# A helical minibinder against an ABM domain-containing protein from Sordariales

The surface this binder covers is a largely helical face of an ABM domain-containing protein from Sordariales. Exposed nonpolar side chains lie among charged ones, with loops and a stretch of strand alongside. The binder, an 86-residue miniprotein, lays its second and third helices across this face.

Target sequence: MSSESTKGFTIFVTVSIAPENVDKFLDVIKPVFERITSLPECEFFEIYSTPEEPGTFSWIEDWNATREFLFEEEMSKDYFKDYVEKITPLLIKPREIKFLERVSPRFLHSRIKPTA

Starting binder sequence: PESEEEKERDRKLFREIYEYLKELIKKNPDITMDEVLRILKRALREAREAGYSEEARDAFADLLIDVFFYWADIKFEREKEEAAAQ

Backbone model:
């Protein structure tokens, strides 16, 4: 769709979950992770924990697509709506979301080779 | 090709719509996720039908996504209030 005409973007998300509900969070995020990583527009997706803050998780989603694509194609799908409904009661404070743009391919490096 | 004046006009209009949509959500706290998404999708579709460029529509989509998560924050606050009332 947009790989020729637009640059990608990155979503950086942080959520805070009560420690007793971490397993529920992982169950909620798993189908989102599986759906997004099945898309050719997803370049990278990794979820991180915060050892100093049990129950705090962050993740990065690198998209080779436009924000219009994300909004039109993914944010209206059932998996995304289900995620929003299920994660909201697990949060102990408002989620943090940043949309970031890549500066240049010159500042991109990776040794992670998820697939050929 | 868009002039700098056209781009500035577009940004101003999109921001005005963004502020209007946030106010609408604020005044209607019972609005559902499906209703919010429907309103936001209509706004983007109207921009496409009006002939805005792909670049302009992408910038607008960024604002619309921000509106959606503004709604999500309001929903979080309401659910927290309901839980506290139990």
């Amino acid at each position: 769709m947009s790989s020729e005409s637009t640059k990608g973007f990155t979503i950086f998300v942080t959520v805070s979950i009560a420690p007793e509900n971490v397993d529920k969070f992982l169950d909620v995020i798993k189908p989102v992770f599986e759906r997004i990583t099945s898309l050719p527009e997803c370049e990278f997706f990794e979820i991180y924990s915060t050892p100093e803050e049990p129950g705090t998780f962050s993740w990065i989603e690198d998209w080779n697509a436009t924000r219009e694509f994300l909004f039109e194609e993914e944010m209206s799908k059932d998996y995304f709506k289900d995620y929003v409904e299920k994660i909201t009661p697990l949060l102990i404070k408002p989620r943090e979301i940043k949309f970031l743009e890549r500066v240049s391919p010159r500042f991109l490096h990776s040794r992670i080779k998820p697939t050929a | 090709p868009e002039s700098e004046e056209e781009k500035e006009r577009d940004r101003k209009l999109f921001r005005e719509i963004y502020e209007y949509l946030k106010e609408l959500i604020k005044k209607n706290p019972d609005i559902t996720m499906d209703e919010v998404l429907r309103i936001l999708k209509r706004a983007l579709r109207e921009a496409r039908e009006a002939g805005y460029s792909e670049e302009a529509r992408d910038a607008f989509a960024d604002l619309l996504i921000d509106v959606f998560f503004y709604w999500a924050d309001i929903k979080f606050e309401r659910e927290k209030e309901e839980a506290a009332a139990q």

On the target, Phe71, Met75, Phe80 and Val84 form a nonpolar patch that continues onto the strand at Ile97 and Phe99. Arg67, Glu68 and Glu72 sit at one end, and a loop including Leu91, Pro94 and Arg95 at the other.

All structures and outcomes here are computed, not measured. Each candidate is built from, and compared with, the reference: the best design so far, initially the starting binder. Replacements are always in the binder.

## 1. Leu40Pro + Ile65Val

When Leu40Pro + Ile65Val is applied, contact with the target is predicted to weaken. Pro40 still touches the target's Phe71, but proline lacks the amide hydrogen a helix needs and may strain helix 2. In helix 3, the shorter Val65 keeps the target's Phe71, Met75 and Phe99 but no longer reaches Arg67. Either change could be responsible.

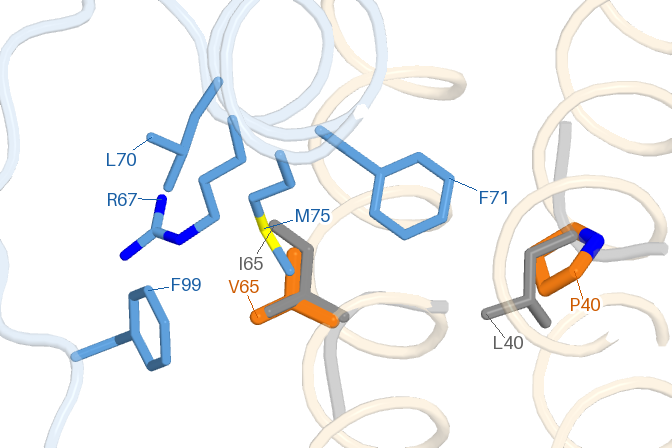
Leu40Pro + Ile65Val near the target's Arg67, Phe71, Met75 and Phe99, with old side chains gray, new ones orange and target residues blue. Dashes in these pictures mark polar contacts in a single prediction; only those that persist from model to model count as bonds in the text.

## 2. Phe68Tyr + Ala72Glu

Phe68Tyr + Ala72Glu gives essentially no change in predicted binding. Tyr68 stays against the target's Met75 and Phe80 but lets go of Val84. Where the binder's Ala72 only grazed the target's Arg95, glutamate forms a salt bridge, while the binder's Asp58 loses its bridge to the target's Arg67. Gains and losses may cancel, and the reference stands.

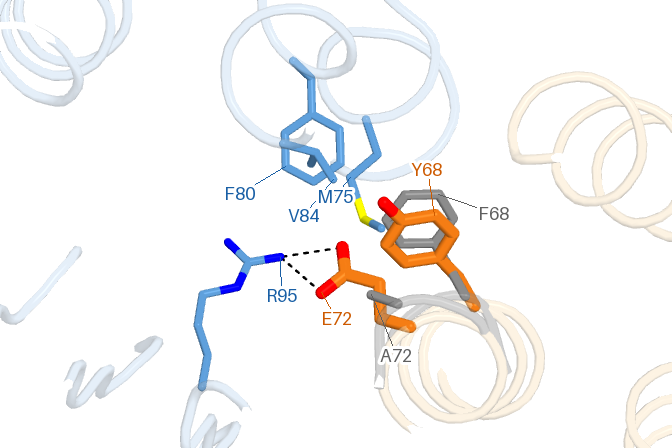
Phe68Tyr + Ala72Glu with the target's Met75, Phe80, Val84 and Arg95.

## 3. Leu37Ser + Phe69Val

If Leu37Ser + Phe69Val is engineered into this binder, the target should find it a looser partner. Leu37 rested against the target's Lys81, which serine hardly reaches. Phe69 spanned the target's Met75, Arg95 and Ile97, whereas valine only brushes Ile97. Both replacements shrink a side chain, and the lost packing probably explains the result.

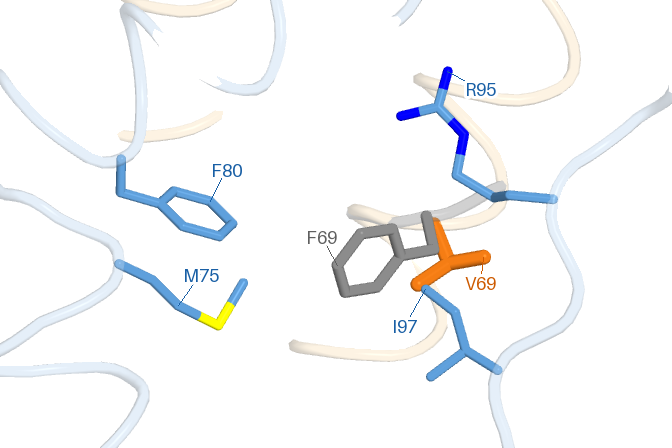
Phe69Val with the target's Met75, Phe80, Arg95 and Ile97.

## 4. Leu40Phe + Leu44Val

The Leu40Phe + Leu44Val variant's predicted grip on the target is far looser than before. The contacts do not explain this: both helix 2 positions still meet the target's Phe71, and Val44 retains Glu68 and Glu72 too. Perhaps the ring crowds the site, or β-branched valine suits the helix poorly.

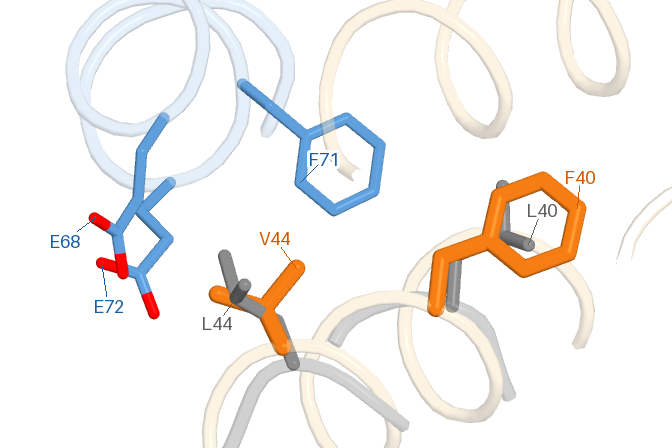
Leu40Phe + Leu44Val with the target's Glu68, Phe71 and Glu72.

## 5. Asp58Tyr + Asp62Glu

With Asp58Tyr + Asp62Glu, modelled contact with the target weakens sharply. Asp58, in helix 3, forms a salt bridge with the target's Arg67 and hydrogen bonds to the backbone of Arg67 and Glu68. Tyrosine gives up that arrangement, instead hydrogen bonding to the target's Arg67, Glu101 and the backbone of Lys7 and Gly8. Glu62 preserves its own bridge to Arg67, so I suspect position 58.

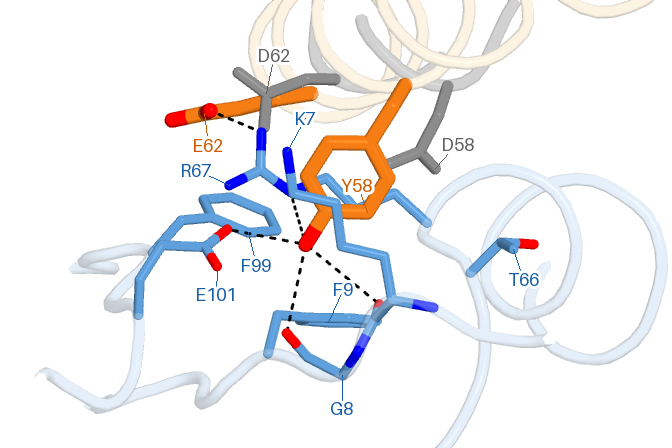
Asp58Tyr + Asp62Glu with the target's Lys7, Gly8, Arg67, Phe99 and Glu101.

## 6. Asp58Ala + Phe69Gln

Asp58Ala + Phe69Gln makes a much worse binder in the prediction. Ala58 touches the target's Arg67 but can offer neither charge nor side-chain hydrogen bonds. Gln69 bonds to the backbone of the target's Arg95 and keeps Ile97, but leaves Met75. A polar anchor and an aromatic contact go together, so their costs cannot be separated.

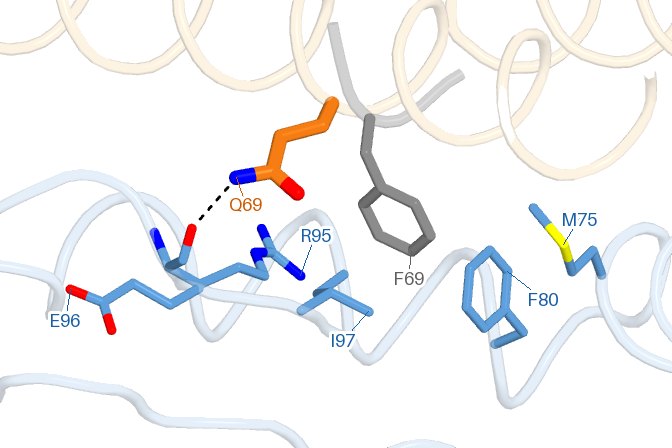
Phe69Gln with the target's Met75, Phe80, Arg95 and Ile97.

## 7. Asp58Tyr + Ala72Glu

Given Asp58Tyr + Ala72Glu, the target is expected to find the binder a far looser partner. Tyr58 hydrogen bonds to the target's Arg67 but again lacks aspartate's salt bridge and its hold on the nearby backbone. The binder's new Glu72 pairs with the target's Arg95, as in candidate 2. Since it was tolerated there, Asp58Tyr is the likely cause.

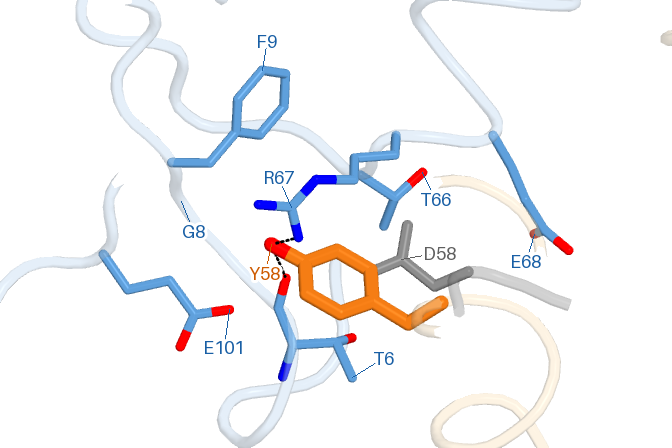
Asp58Tyr with the target's Thr66, Arg67, Glu68 and Glu101.

## 8. Leu40Phe + Phe68Ile

The modelled grip of Leu40Phe + Phe68Ile is much looser than the reference's. Phe40 stays on the target's Phe71. Ile68 touches that ring too, but abandons the target's Met75, Phe80 and Val84, and the binder's Phe76 loses much of its loop contact. Uncovering the nonpolar patch is plausibly costly, although Leu40Phe also featured in candidate 4's large drop.

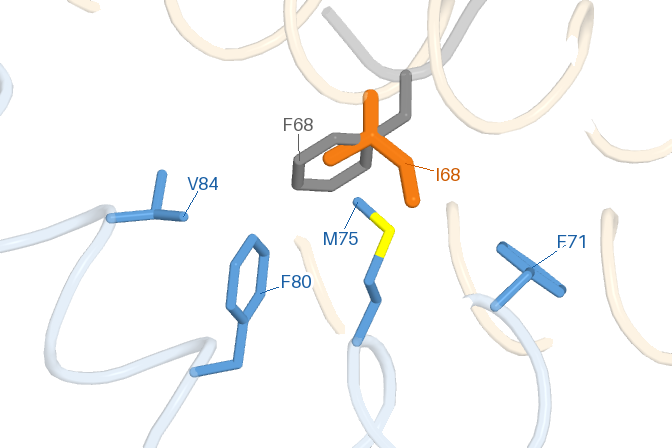
Phe68Ile with the target's Phe71, Met75, Phe80 and Val84.

## 9. Leu37Trp + Phe76Ile

When Leu37Trp + Phe76Ile is applied, binding is predicted to weaken. Trp37 exchanges the target's Lys81 for Phe71, Met75 and Ser76. The binder's Phe76 lay along the target's loop from Leu91 to Pro94, whereas isoleucine meets only Thr88 and Leu91. The binder's Phe68 also slips off the target's Phe80. Tryptophan's broader reach does not compensate, or its bulk may be part of the problem.

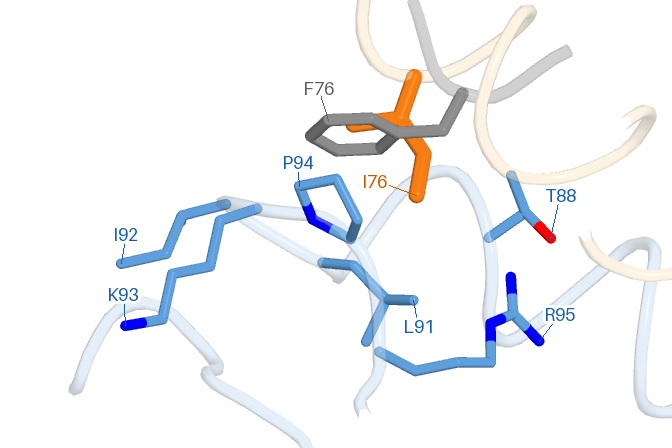
Phe76Ile with the target's Thr88 and Leu91 through Arg95.

## 10. Ala61Val + Phe76Tyr

Ala61Val + Phe76Tyr leaves computed binding about the same. Val61 trades the target's Glu68 for Phe71, and Tyr76 shifts to the target's Thr88 and Pro89, hydrogen bonding to the latter's backbone. The binder's Asp58 loses its bonds to the target backbone but keeps its salt bridge, so those bonds alone may not account for its apparent importance.

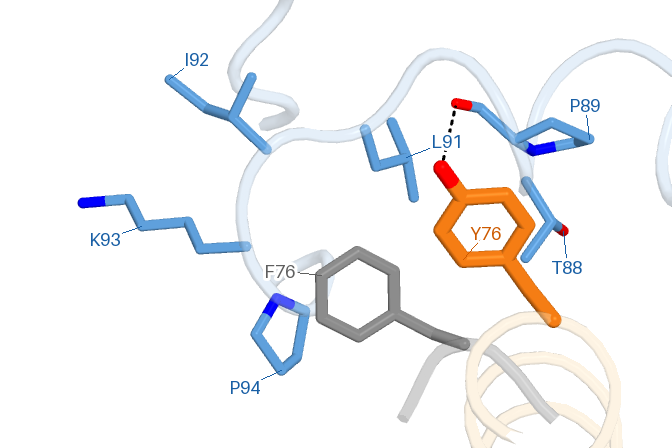
Phe76Tyr with the target's Thr88, Pro89 and Leu91 through Pro94.

## 11. Asp34Glu + Phe76Asp

With Asp34Glu + Phe76Asp built in, the target should find a more or less unchanged partner. Glu34 drops the salt bridge to the target's Lys81, and Asp76 touches only the target's Thr88. Meanwhile the binder's Asp73 pairs with the target's Arg95, and the binder's Lys80 bonds to the backbone of the target's Leu91. Polar contacts seem able to stand in for the ring at this loop.

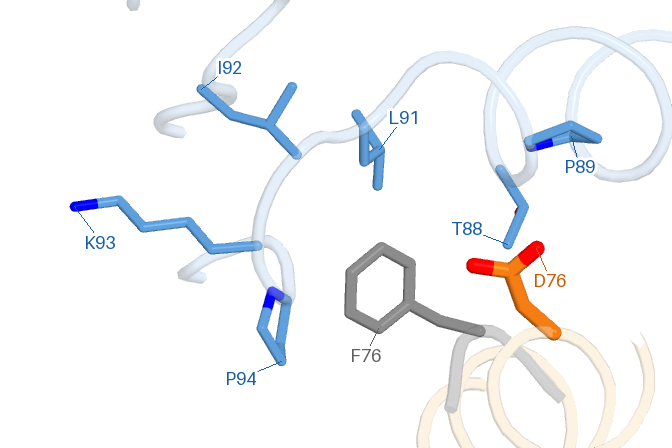
Phe76Asp with the target's Thr88, Pro89 and Leu91 through Pro94.

## 12. Leu37Tyr + Asp62Gly

The Leu37Tyr + Asp62Gly variant's predicted grip is tighter than before. Tyr37 leaves the target's Lys81 to lie against Phe71, Met75 and Ser76, as tryptophan did, but it also hydrogen bonds to the backbone of Phe71. Gly62 surrenders a salt bridge to the target's Arg67, while the binder's Asp58 gains a main-chain bond to that residue and Ile65 reaches the target's Leu70.

Tyrosine's combination of ring and hydroxyl is an appealing explanation, but glycine may also let helix 3 settle differently. The binder's Arg48 now pairs with the target's Glu72, though it did so in several weaker candidates too. This candidate becomes the reference, with both replacements carried forward.

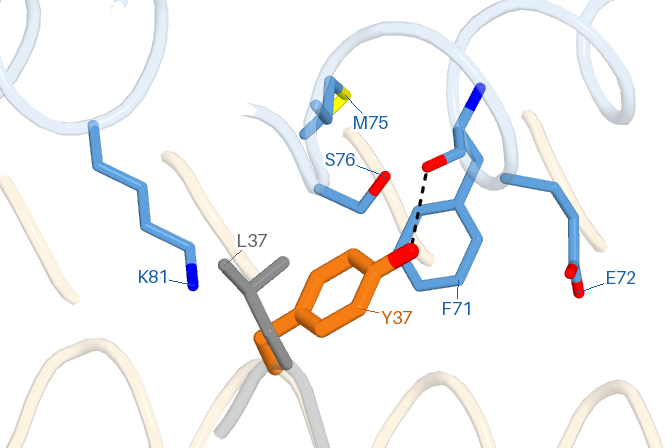
Leu37Tyr with the target's Phe71, Met75, Ser76 and Lys81.

## 13. Ala61Ser + Phe76Asn

When Ala61Ser + Phe76Asn is applied to the new reference, contact with the target should strengthen. Ser61 keeps alanine's contacts with the target's Arg67 and Glu68. Phe76 had been resting on the target's Thr88, Pro89, Leu91 and Ile92; asparagine covers less, but hydrogen bonds to the backbone of Thr88 and Leu91. The binder's Asp73 and Lys80 gain bonds to the target backbone at Arg95 and Pro89, respectively.

An amide is well suited to a loop's exposed peptide groups, and this network probably helps, although serine's share is not isolated. Both replacements enter the reference.

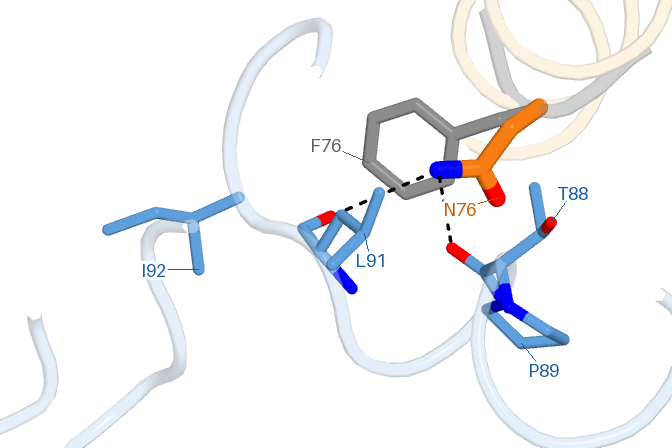
Phe76Asn with the target's Thr88, Pro89, Leu91 and Ile92.

## 14. Arg48Ser + Asp58Phe

Arg48Ser + Asp58Phe yields a far worse predicted binder. Ser48 makes no lasting contact where arginine bridged to the target's Glu68 and Glu72. Phe58 leans against the target's Thr66 and Arg67 with none of aspartate's polar bonds. Stripping complementary charges from this end of the site is the likely cause.

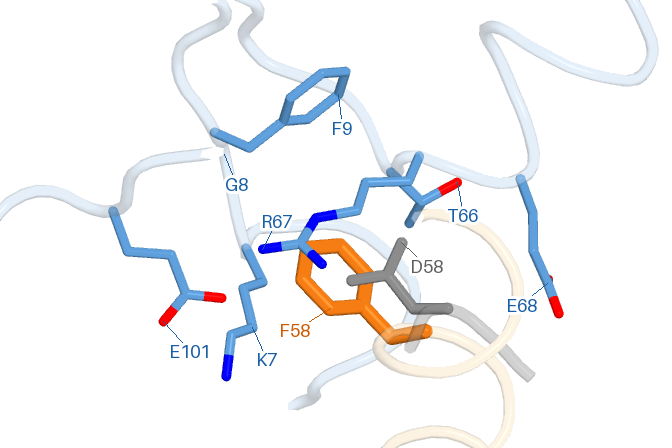
Asp58Phe with the target's Thr66, Arg67, Glu68 and Glu101.

## 15. Tyr20Ser + Glu77Phe

If Tyr20Ser + Glu77Phe is introduced, the target is expected to find an essentially unchanged partner. Position 20, in helix 1, is away from the interface either way. Glu77 merely skimmed the target's Pro94, while phenylalanine covers Leu91 through Pro94. However, the binder's Asn76 loses its bond to the target's Leu91, which may offset the added packing.

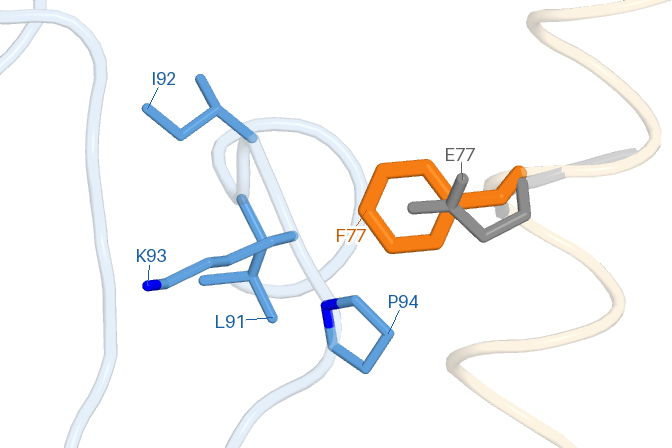
Glu77Phe with the target's Leu91, Ile92, Lys93 and Pro94.

## 16. Phe68Tyr + Glu77Phe

The computed grip of Phe68Tyr + Glu77Phe is hardly tighter or looser than before. Phe77 makes the same trade at the loop, and Tyr68 preserves phenylalanine's contacts with the target's Met75 and Val84. Taken with candidates 2 and 15, this suggests that either ring serves at binder position 68.

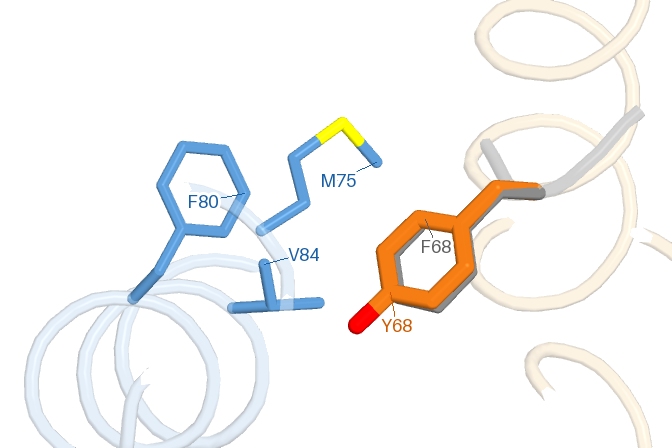
Phe68Tyr with the target's Met75, Phe80 and Val84.

## 17. Ile39Met + Arg57Leu

With Ile39Met + Arg57Leu, predicted binding persists largely unchanged. Neither side chain at position 39 engages the target. Leu57 loses arginine's salt bridge to the target's Glu68, which may matter little because the binder's Arg48 still pairs with that glutamate.

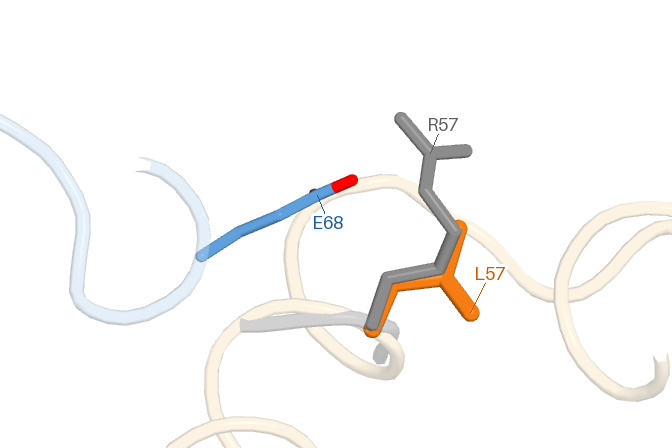
Arg57Leu with the target's Glu68.

## 18. Asp58Ser + Ile65Phe

Asp58Ser + Ile65Phe is modelled as a much worse binder. Ser58 hydrogen bonds to the target's Arg67 but has no charge to pair with it, and loses the bond to Glu68. Phe65 meets the same target residues as isoleucine: Leu70, Phe71, Met75 and Phe99. Its bulk may contribute, but the drop matches every other candidate lacking Asp58.

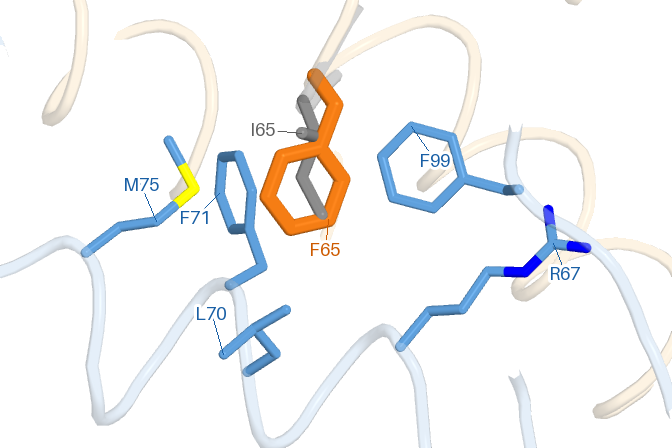
Ile65Phe with the target's Arg67, Leu70, Phe71, Met75 and Phe99.

## What this target wants from a binder

The best design is candidate 13, carrying Leu37Tyr + Ala61Ser + Asp62Gly + Phe76Asn. Its interface is confidently modelled, and it is predicted to bind better than the starting design.

Final binder sequence: PESEEEKERDRKLFREIYEYLKELIKKNPDITMDEVYRILKRALREAREAGYSEEARDAFSGLLIDVFFYWADIKNEREKEEAAAQ

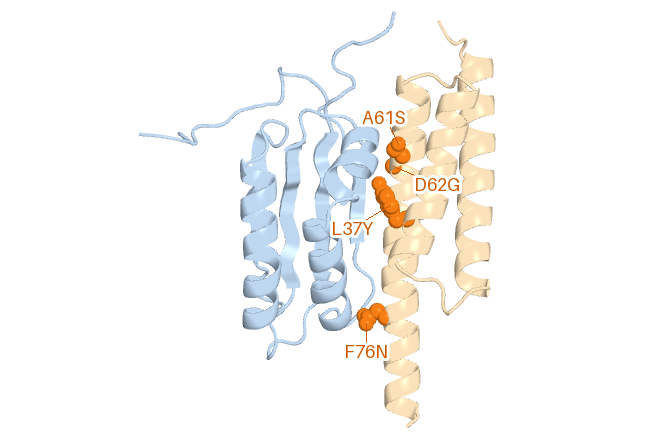
The final complex, with the target pale blue, the binder pale orange and side chains that differ from the start as orange spheres.

The predictions most consistently favor aspartate at binder position 58, where a short, charged side chain meets the target's Arg67 and the neighboring backbone. Every candidate replacing it fares far worse, though each carries a second change. The binder's Arg48, facing the target's Glu68 and Glu72, also looks worth keeping, whereas the salt bridges from binder positions 34, 57 and 62 appear dispensable.

Over the target's nonpolar patch around Phe71 and Met75, the predictions favor the binder's Leu40, Leu44 and Ile65, phenylalanine or tyrosine at 68, and phenylalanine at 69. Tyrosine at 37, paired with glycine at 62, adds both packing and a hydrogen bond there. At the target's loop, they favor polar groups that bond to backbone: the binder's Asn76, introduced with Ser61 and supported by Asp73 and Lys80.

They argue against removing Asp58, putting proline or phenylalanine at 40, and shrinking the rings at 68 or 69, bearing in mind that these changes all came in pairs. Extra contact alone, as with Phe77, brings no predicted gain.